Researcher: The target is the Rap1a immunity protein domain-containing protein from a Gammaproteobacteria bacterium.

Target sequence: MRTALLLISLFFWSVGVDAQERPQVWDYGVKECRSFLAAFDGWESGVESGIAEYLRYRGWLSGLVTGLSLATDMDVLQGVEPDGALRRIRIYCDERPDDDYFTAVMNLMKQLNPPEN

Starting antibody Fv, with heavy (HC) and light (LC) chains each numbered sequentially: VH: DVQLQESGPSLVKPSQTLSLTCSVTGDSLTSKAISWIRKFPGNRLEYMGYVRHADVTSYNPSLKSRISITRDTSKNQYYLDLNSVTTEDTATYYCANQSLEYWGQGTLVTVSA VL: DIVLTQSPATLSVTPGNSVSLSCRASQSVDNDLHWYQQKSHESPRLLIKFTNQRESGIPSRFSGSGSGTDFTLSINSVETEDFGMYFCQQDYSMTYTFGGGTKLEIK

Modeller: Every structure and outcome here is a computed prediction, not a laboratory measurement.

Researcher: What happens with HC K32H and HC R52H?

Modeller: The variant is expected to be a far weaker binder than the starting design, and no reliable complex emerges. HC Lys32 only grazes the target, but HC Arg52 forms salt bridges with the target's Asp41 and Asp94 and rests against its Leu37. Histidine is shorter and mostly neutral, so losing those bridges is the likelier cause, though the mutations are not separated.

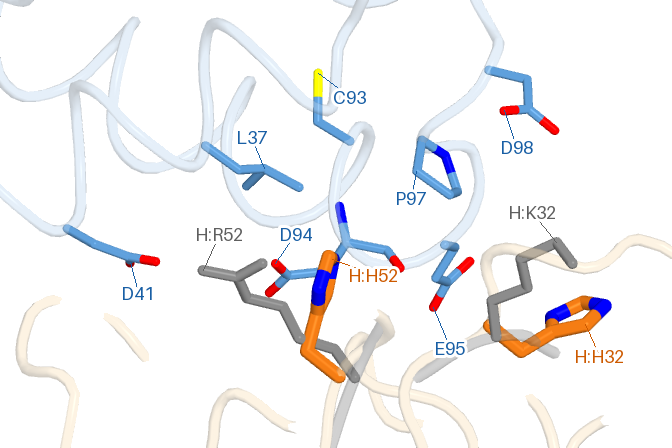
HC R52H and K32H laid onto the earlier pose near target Leu37, Asp41 and Asp94, with old side chains gray, new ones orange and target residues blue. Here and below, any dashes link polar atoms that lie close in one sampled model; the text goes by what most predictions agree on, which may be fewer bonds.

Researcher: How about HC S99A with LC Q53I?

Modeller: This pair is expected to make a stronger binder and becomes the best design so far. HC Ala99 keeps serine's backbone hydrogen bond to the target's Glu95. LC position 53 trades a hydrogen bond to the backbone of target Gln111 for nonpolar contact with target Leu112, while LC Tyr92 loses its backbone bond to target Arg87. The new packing may help, but either mutation could be responsible.

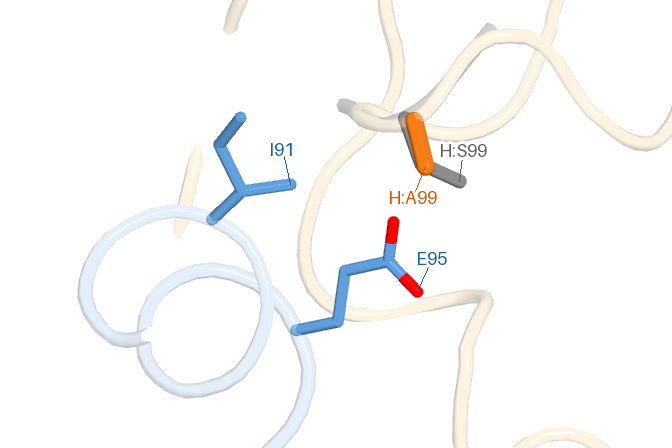
HC S99A beside target Ile91 and Glu95.

Researcher: And returning to serine with HC A99S, alongside LC N31Y?

Modeller: Predicted binding is about the same, so neither is kept. HC Ser99 misses the backbone bond to target Glu95, and LC Tyr31 only brushes target Arg88, where asparagine made a backbone hydrogen bond. The salt bridge from LC Asp32 to that arginine also goes, along with some packing. The contacts don't explain why these losses cost so little.

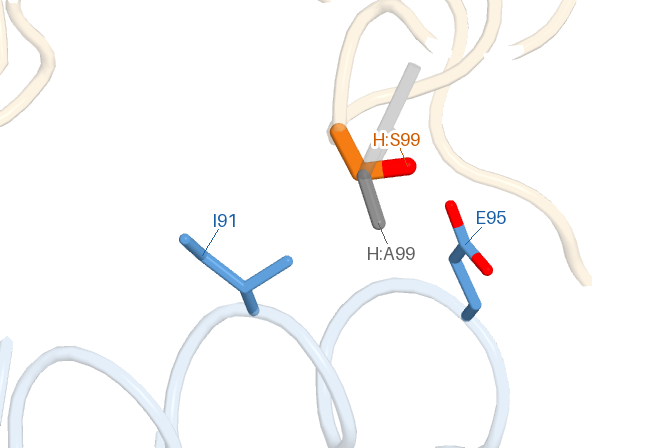
HC A99S beside target Ile91 and Glu95.

Researcher: What do HC L29F and LC F50K do?

Modeller: They give what is expected to be a much weaker binder, with no dependable docking. HC Leu29 hardly reaches the target, whereas LC Phe50 lies against the target's Arg88. An aromatic ring suits arginine's flat, positive end, and lysine would plausibly repel it. The bulkier HC Phe29 could also disturb its own loop.

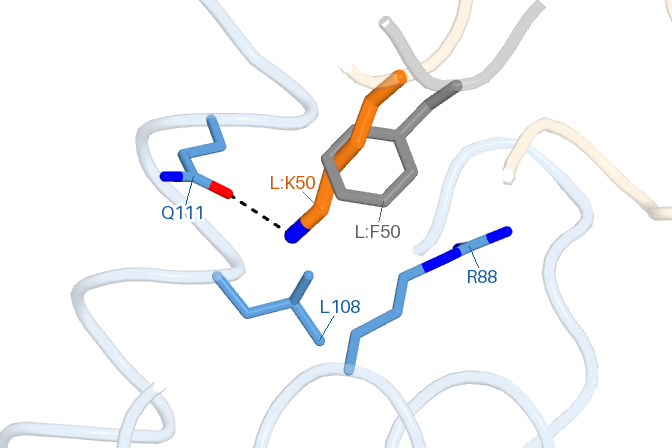
LC F50K near target Arg88, Leu108 and Gln111.

Researcher: Take HC A99V together with LC Y92D.

Modeller: A far weaker binder is expected, and the complex cannot be placed with confidence. HC Ala99 bonds to target Glu95 through its backbone, an approach that branched valine may crowd. LC Tyr92 lies against target Arg87, and aspartate offers a complementary charge but gives up the ring's broad surface. Either could do the damage.

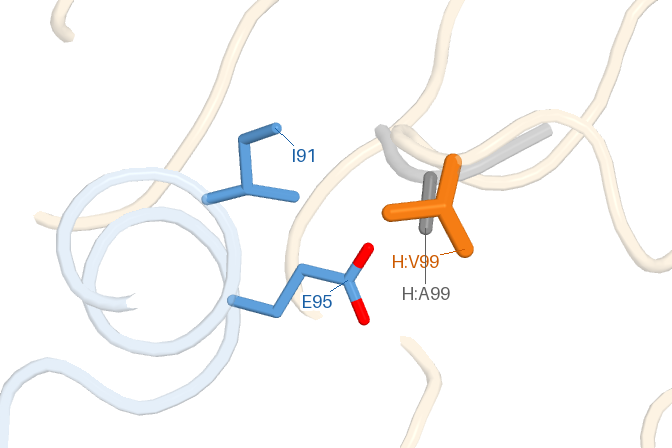
HC A99V laid onto the earlier pose beside target Ile91 and Glu95.

Researcher: What comes of HC L29T and HC A99F?

Modeller: This variant is also expected to be a much weaker binder, without a credible bound arrangement. HC Leu29 only skims target Glu95 and Arg96, though threonine might support the loop less well. Phenylalanine adds a large ring where HC Ala99 meets target Glu95, so I suspect a shortage of room.

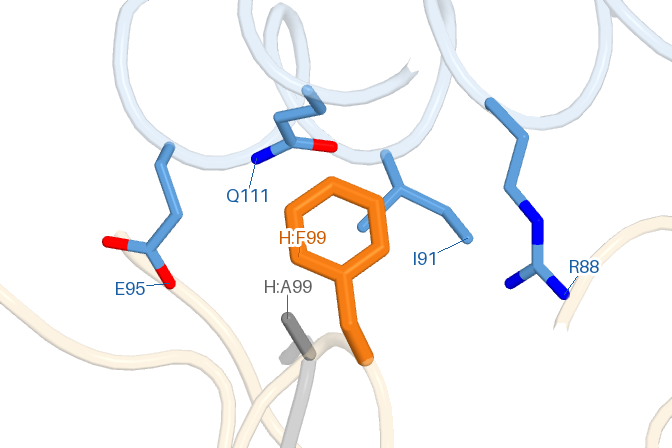
HC A99F among target Arg88, Ile91, Glu95 and Gln111.

Researcher: How do HC A33Y and HC Y50W fare?

Modeller: Together they are expected to yield a far weaker binder, and no trustworthy complex forms. In the best design so far, HC Ala33 sits against target Asp94 and HC Tyr50 hydrogen-bonds to target Arg90. Both replacements add bulk beside the same target helix, and tryptophan lacks tyrosine's hydroxyl. Crowding, the lost bond or both may be to blame.

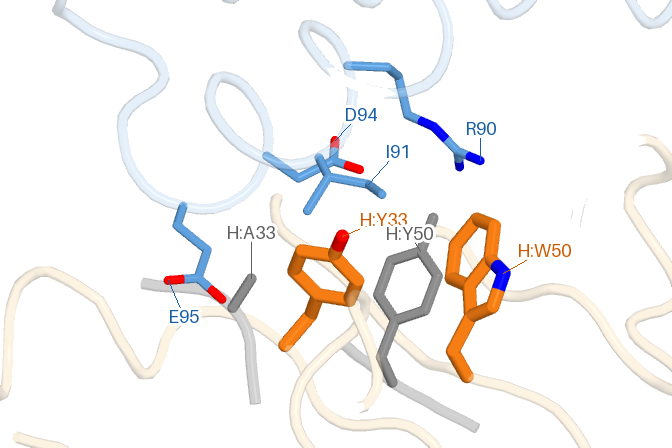
HC A33Y and Y50W facing target Arg90, Ile91, Asp94 and Glu95.

Researcher: Consider HC T30N with HC Q98L.

Modeller: The expected binding is essentially unchanged, and the pair is set aside. HC position 30 stays marginal. HC Leu98 loses glutamine's hydrogen bond to target Asp94 but still lies against target Asp94 and Glu95, keeping the backbone bond to the latter. HC Ala33 and HC Arg52 each lose a packing contact. Shape and backbone may matter more at HC position 98 than the amide does.

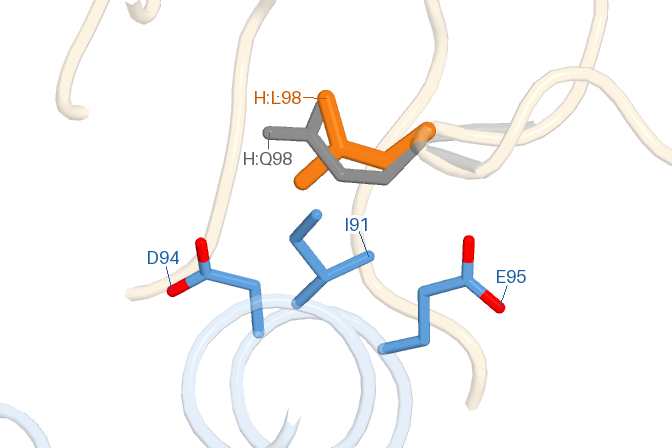
HC Q98L beside target Ile91, Asp94 and Glu95.

Researcher: What about HC A99G and LC M94L?

Modeller: That design is expected to be a weaker binder. HC Gly99 loses the backbone bond to target Glu95, perhaps because glycine loosens the loop, although serine loses it too in a variant with no overall cost. LC Leu94, like methionine, only grazes target Glu44 and Arg90, and HC Tyr50 loses its bond to that arginine. No single cause stands out.

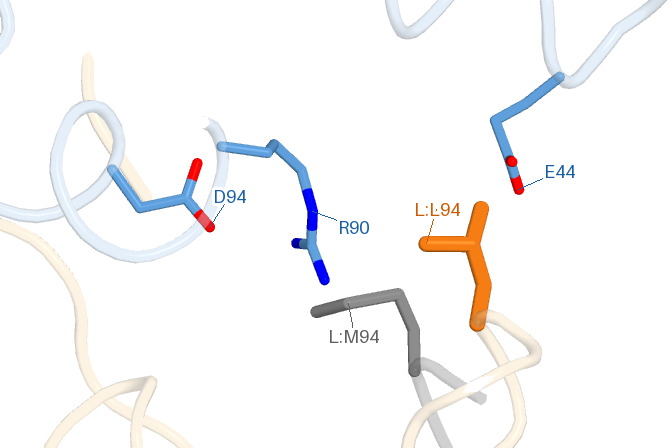
LC M94L near target Glu44, Arg90 and Asp94.

Researcher: And HC L29W paired with LC F50H?

Modeller: The expectation is a weaker binder. LC His50 still lies against target Arg88 and even adds a hydrogen bond, but LC Ile53 leaves target Leu112. HC Trp29 makes no lasting contact with the target. Its bulk might distort the loop, so the decline cannot be pinned on histidine.

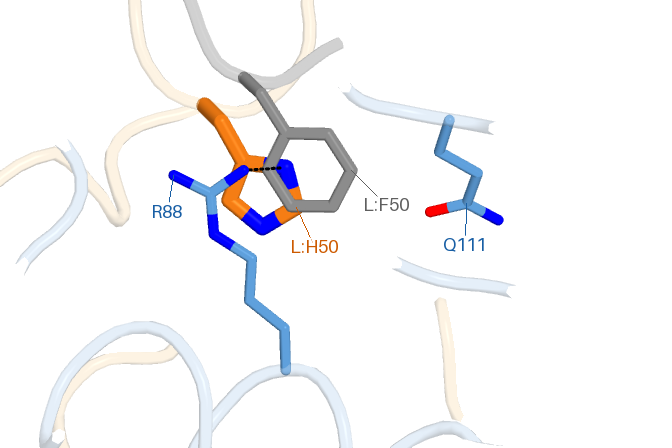
LC F50H beside target Arg88 and Gln111.

Researcher: What follows from HC R52H with HC H53Q?

Modeller: It is expected to be a far weaker binder, with no settled position on the target. HC Arg52 again gives up its bridges to target Asp41 and Asp94. Glutamine also removes the ring of HC His53, which hydrogen-bonds to target Arg34 and nestles against it and target Pro97. Both rounds containing HC R52H end this way, which points to the arginine without isolating it.

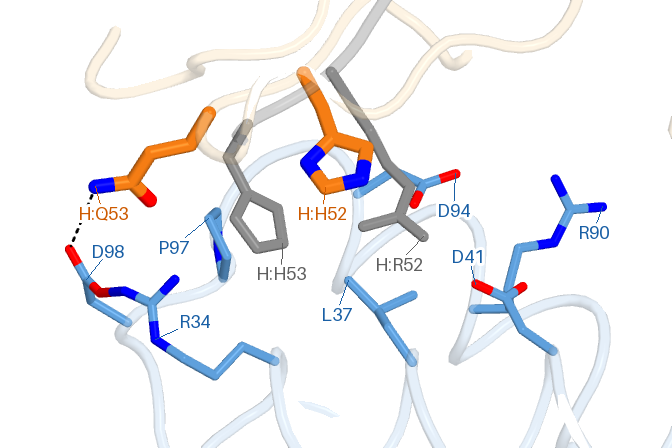
HC R52H and H53Q near target Arg34, Leu37, Asp41, Asp94 and Pro97.

Researcher: How does the design respond to LC D91N and LC M94R?

Modeller: It is expected to be a stronger binder and takes over as the best design so far. Where methionine makes only glancing contact, LC Arg94 forms salt bridges with target Asp41 and Glu44, despite the like charge of target Arg90 nearby. LC Asn91 touches target Ile91 less than aspartate does. LC Asp32 loses its bridge to target Arg88, and LC Ile53 its contact with target Leu112. The new bridges probably outweigh these losses, though removing the charge at LC position 91 may contribute.

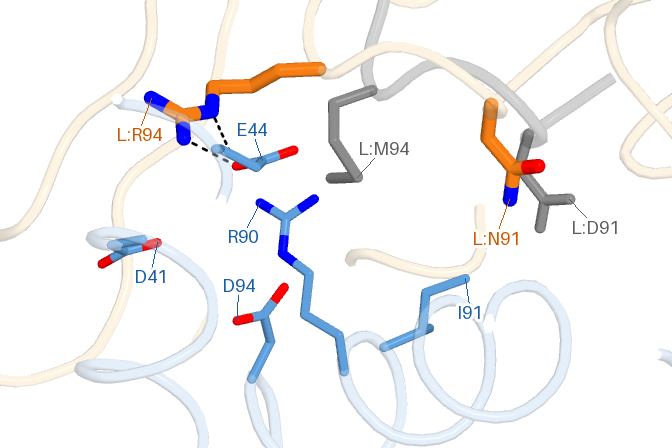
LC M94R and D91N near target Asp41, Glu44, Arg90 and Ile91.

Researcher: What is the effect of LC D30K and LC N91K?

Modeller: A much weaker binder is expected, and no convincing complex appears. LC Asp30 forms a salt bridge with target Arg87, so lysine would turn attraction into repulsion. LC Lys91 puts a long, charged side chain where asparagine just brushes the nonpolar target Ile91. Both add positive charge toward an arginine-rich helix, a likely mismatch.

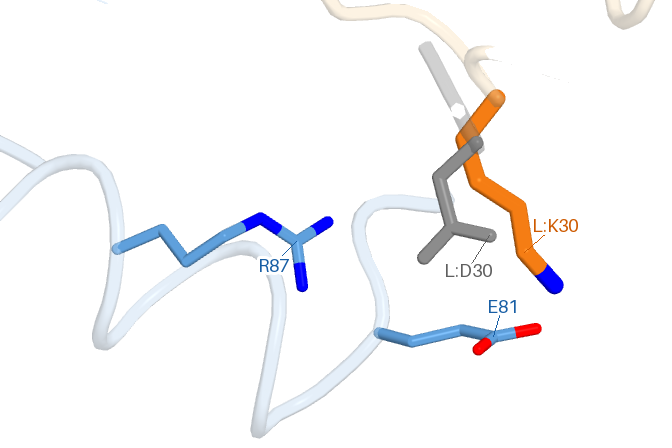
LC D30K near target Glu81 and Arg87.

Researcher: Now LC D32Y and LC Y92W?

Modeller: With these, the design is expected to be a far weaker binder, and its docking is unreliable. Both original residues engage target Arg87, LC Asp32 through a salt bridge and LC Tyr92 through packing. The mutations remove the charge and enlarge both side chains, which may leave that arginine with a cramped, less complementary site.

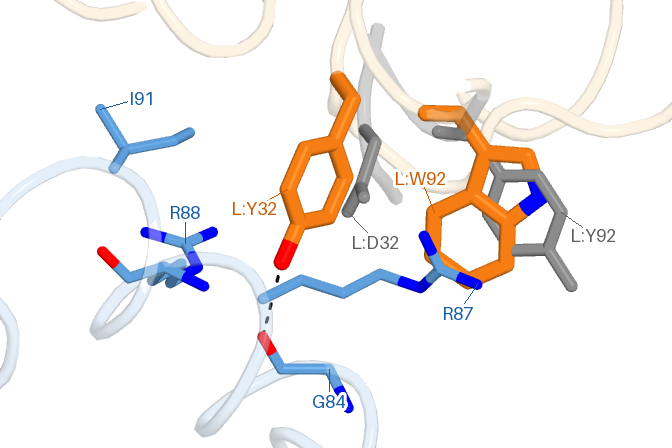
LC D32Y and Y92W around target Gly84, Arg87, Arg88 and Ile91.

Researcher: What about LC N31Q with LC N91S?

Modeller: The result is expected to be a stronger binder, and both mutations enter the best design so far. LC Asn31 by now only grazes target Arg88, while glutamine, one carbon longer, hydrogen-bonds to it. LC Ser91 keeps just a faint contact with target Ile91. The added reach is a plausible explanation, but the smaller serine could also help the fit.

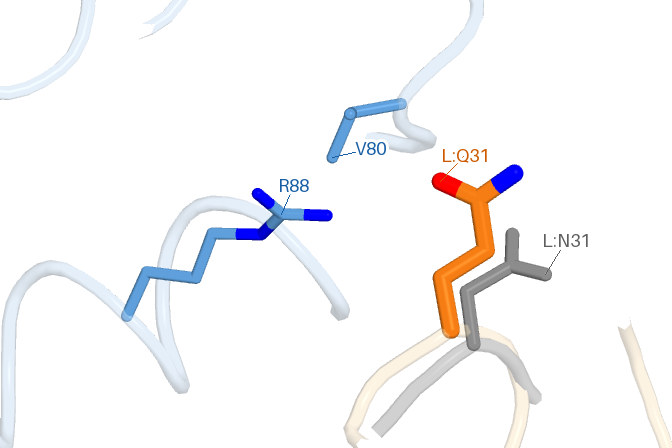
LC N31Q near target Val80 and Arg88.

Researcher: And HC A99V with LC S91A?

Modeller: This combination is expected to be a much weaker binder. HC Val99 gains packing against target Ile91 but loses the backbone bond to target Glu95. HC Asn97 loses its hydrogen bond and packing with that glutamate, and HC Gln98 its packing too. LC Ala91 has no sustained target contact. Valine appears to push the HC loop off the glutamate, consistent with its earlier round, though neither tests it alone.

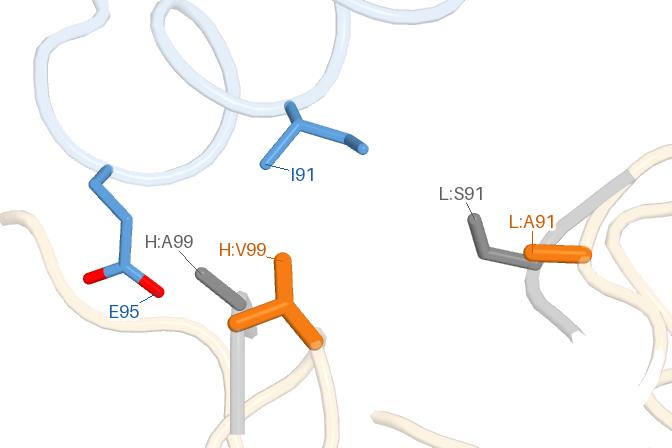
HC A99V and LC S91A near target Ile91 and Glu95.

Researcher: Which design is best overall?

Modeller: The one carrying HC S99A with LC N31Q, Q53I, D91S and M94R. It is expected to be a far stronger binder than the starting design, with moderate confidence in the predicted interface.

Final sequence: VH: DVQLQESGPSLVKPSQTLSLTCSVTGDSLTSKAISWIRKFPGNRLEYMGYVRHADVTSYNPSLKSRISITRDTSKNQYYLDLNSVTTEDTATYYCANQALEYWGQGTLVTVSA VL: DIVLTQSPATLSVTPGNSVSLSCRASQSVDQDLHWYQQKSHESPRLLIKFTNIRESGIPSRFSGSGSGTDFTLSINSVETEDFGMYFCQQSYSRTYTFGGGTKLEIK

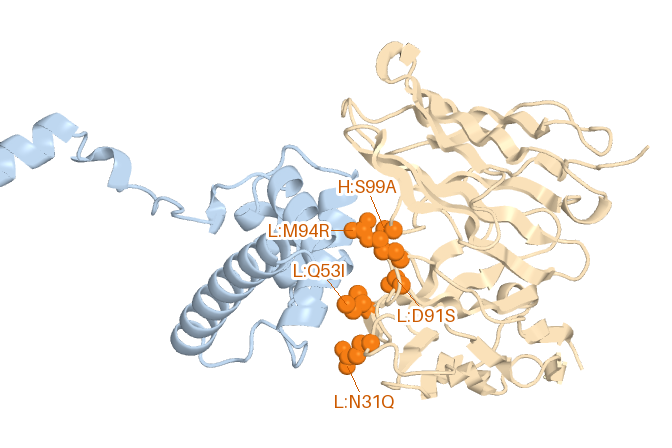
The final complex, with the target pale blue, the binder pale orange and side chains that differ from the start as orange spheres.

Researcher: What does this target want from a binder?

Modeller: The predictions favor matching each charged patch separately. The target's acidic Asp41, Glu44 and Asp94 suit long, positive side chains at HC Arg52 and LC Arg94. Its Arg87 suits the acids of LC Asp30 and Asp32 and the ring of LC Tyr92, while its Arg88 suits LC Phe50 and the amide of LC Gln31. HC His53 covers target Arg34 and Pro97.

Target Asp94 and Glu95 are held by HC Ala33, Asn97, Gln98 and Ala99, partly through the binder's backbone. Leucine seems tolerated at HC position 98, but HC position 99 favors alanine or serine. The mutations all come in pairs, so individual preferences remain inferences. The predictions argue against shortening HC Arg52, adding bulk at HC positions 33, 50 and 99 or LC positions 32 and 92, and pointing lysines at the target's Arg87 and Arg88.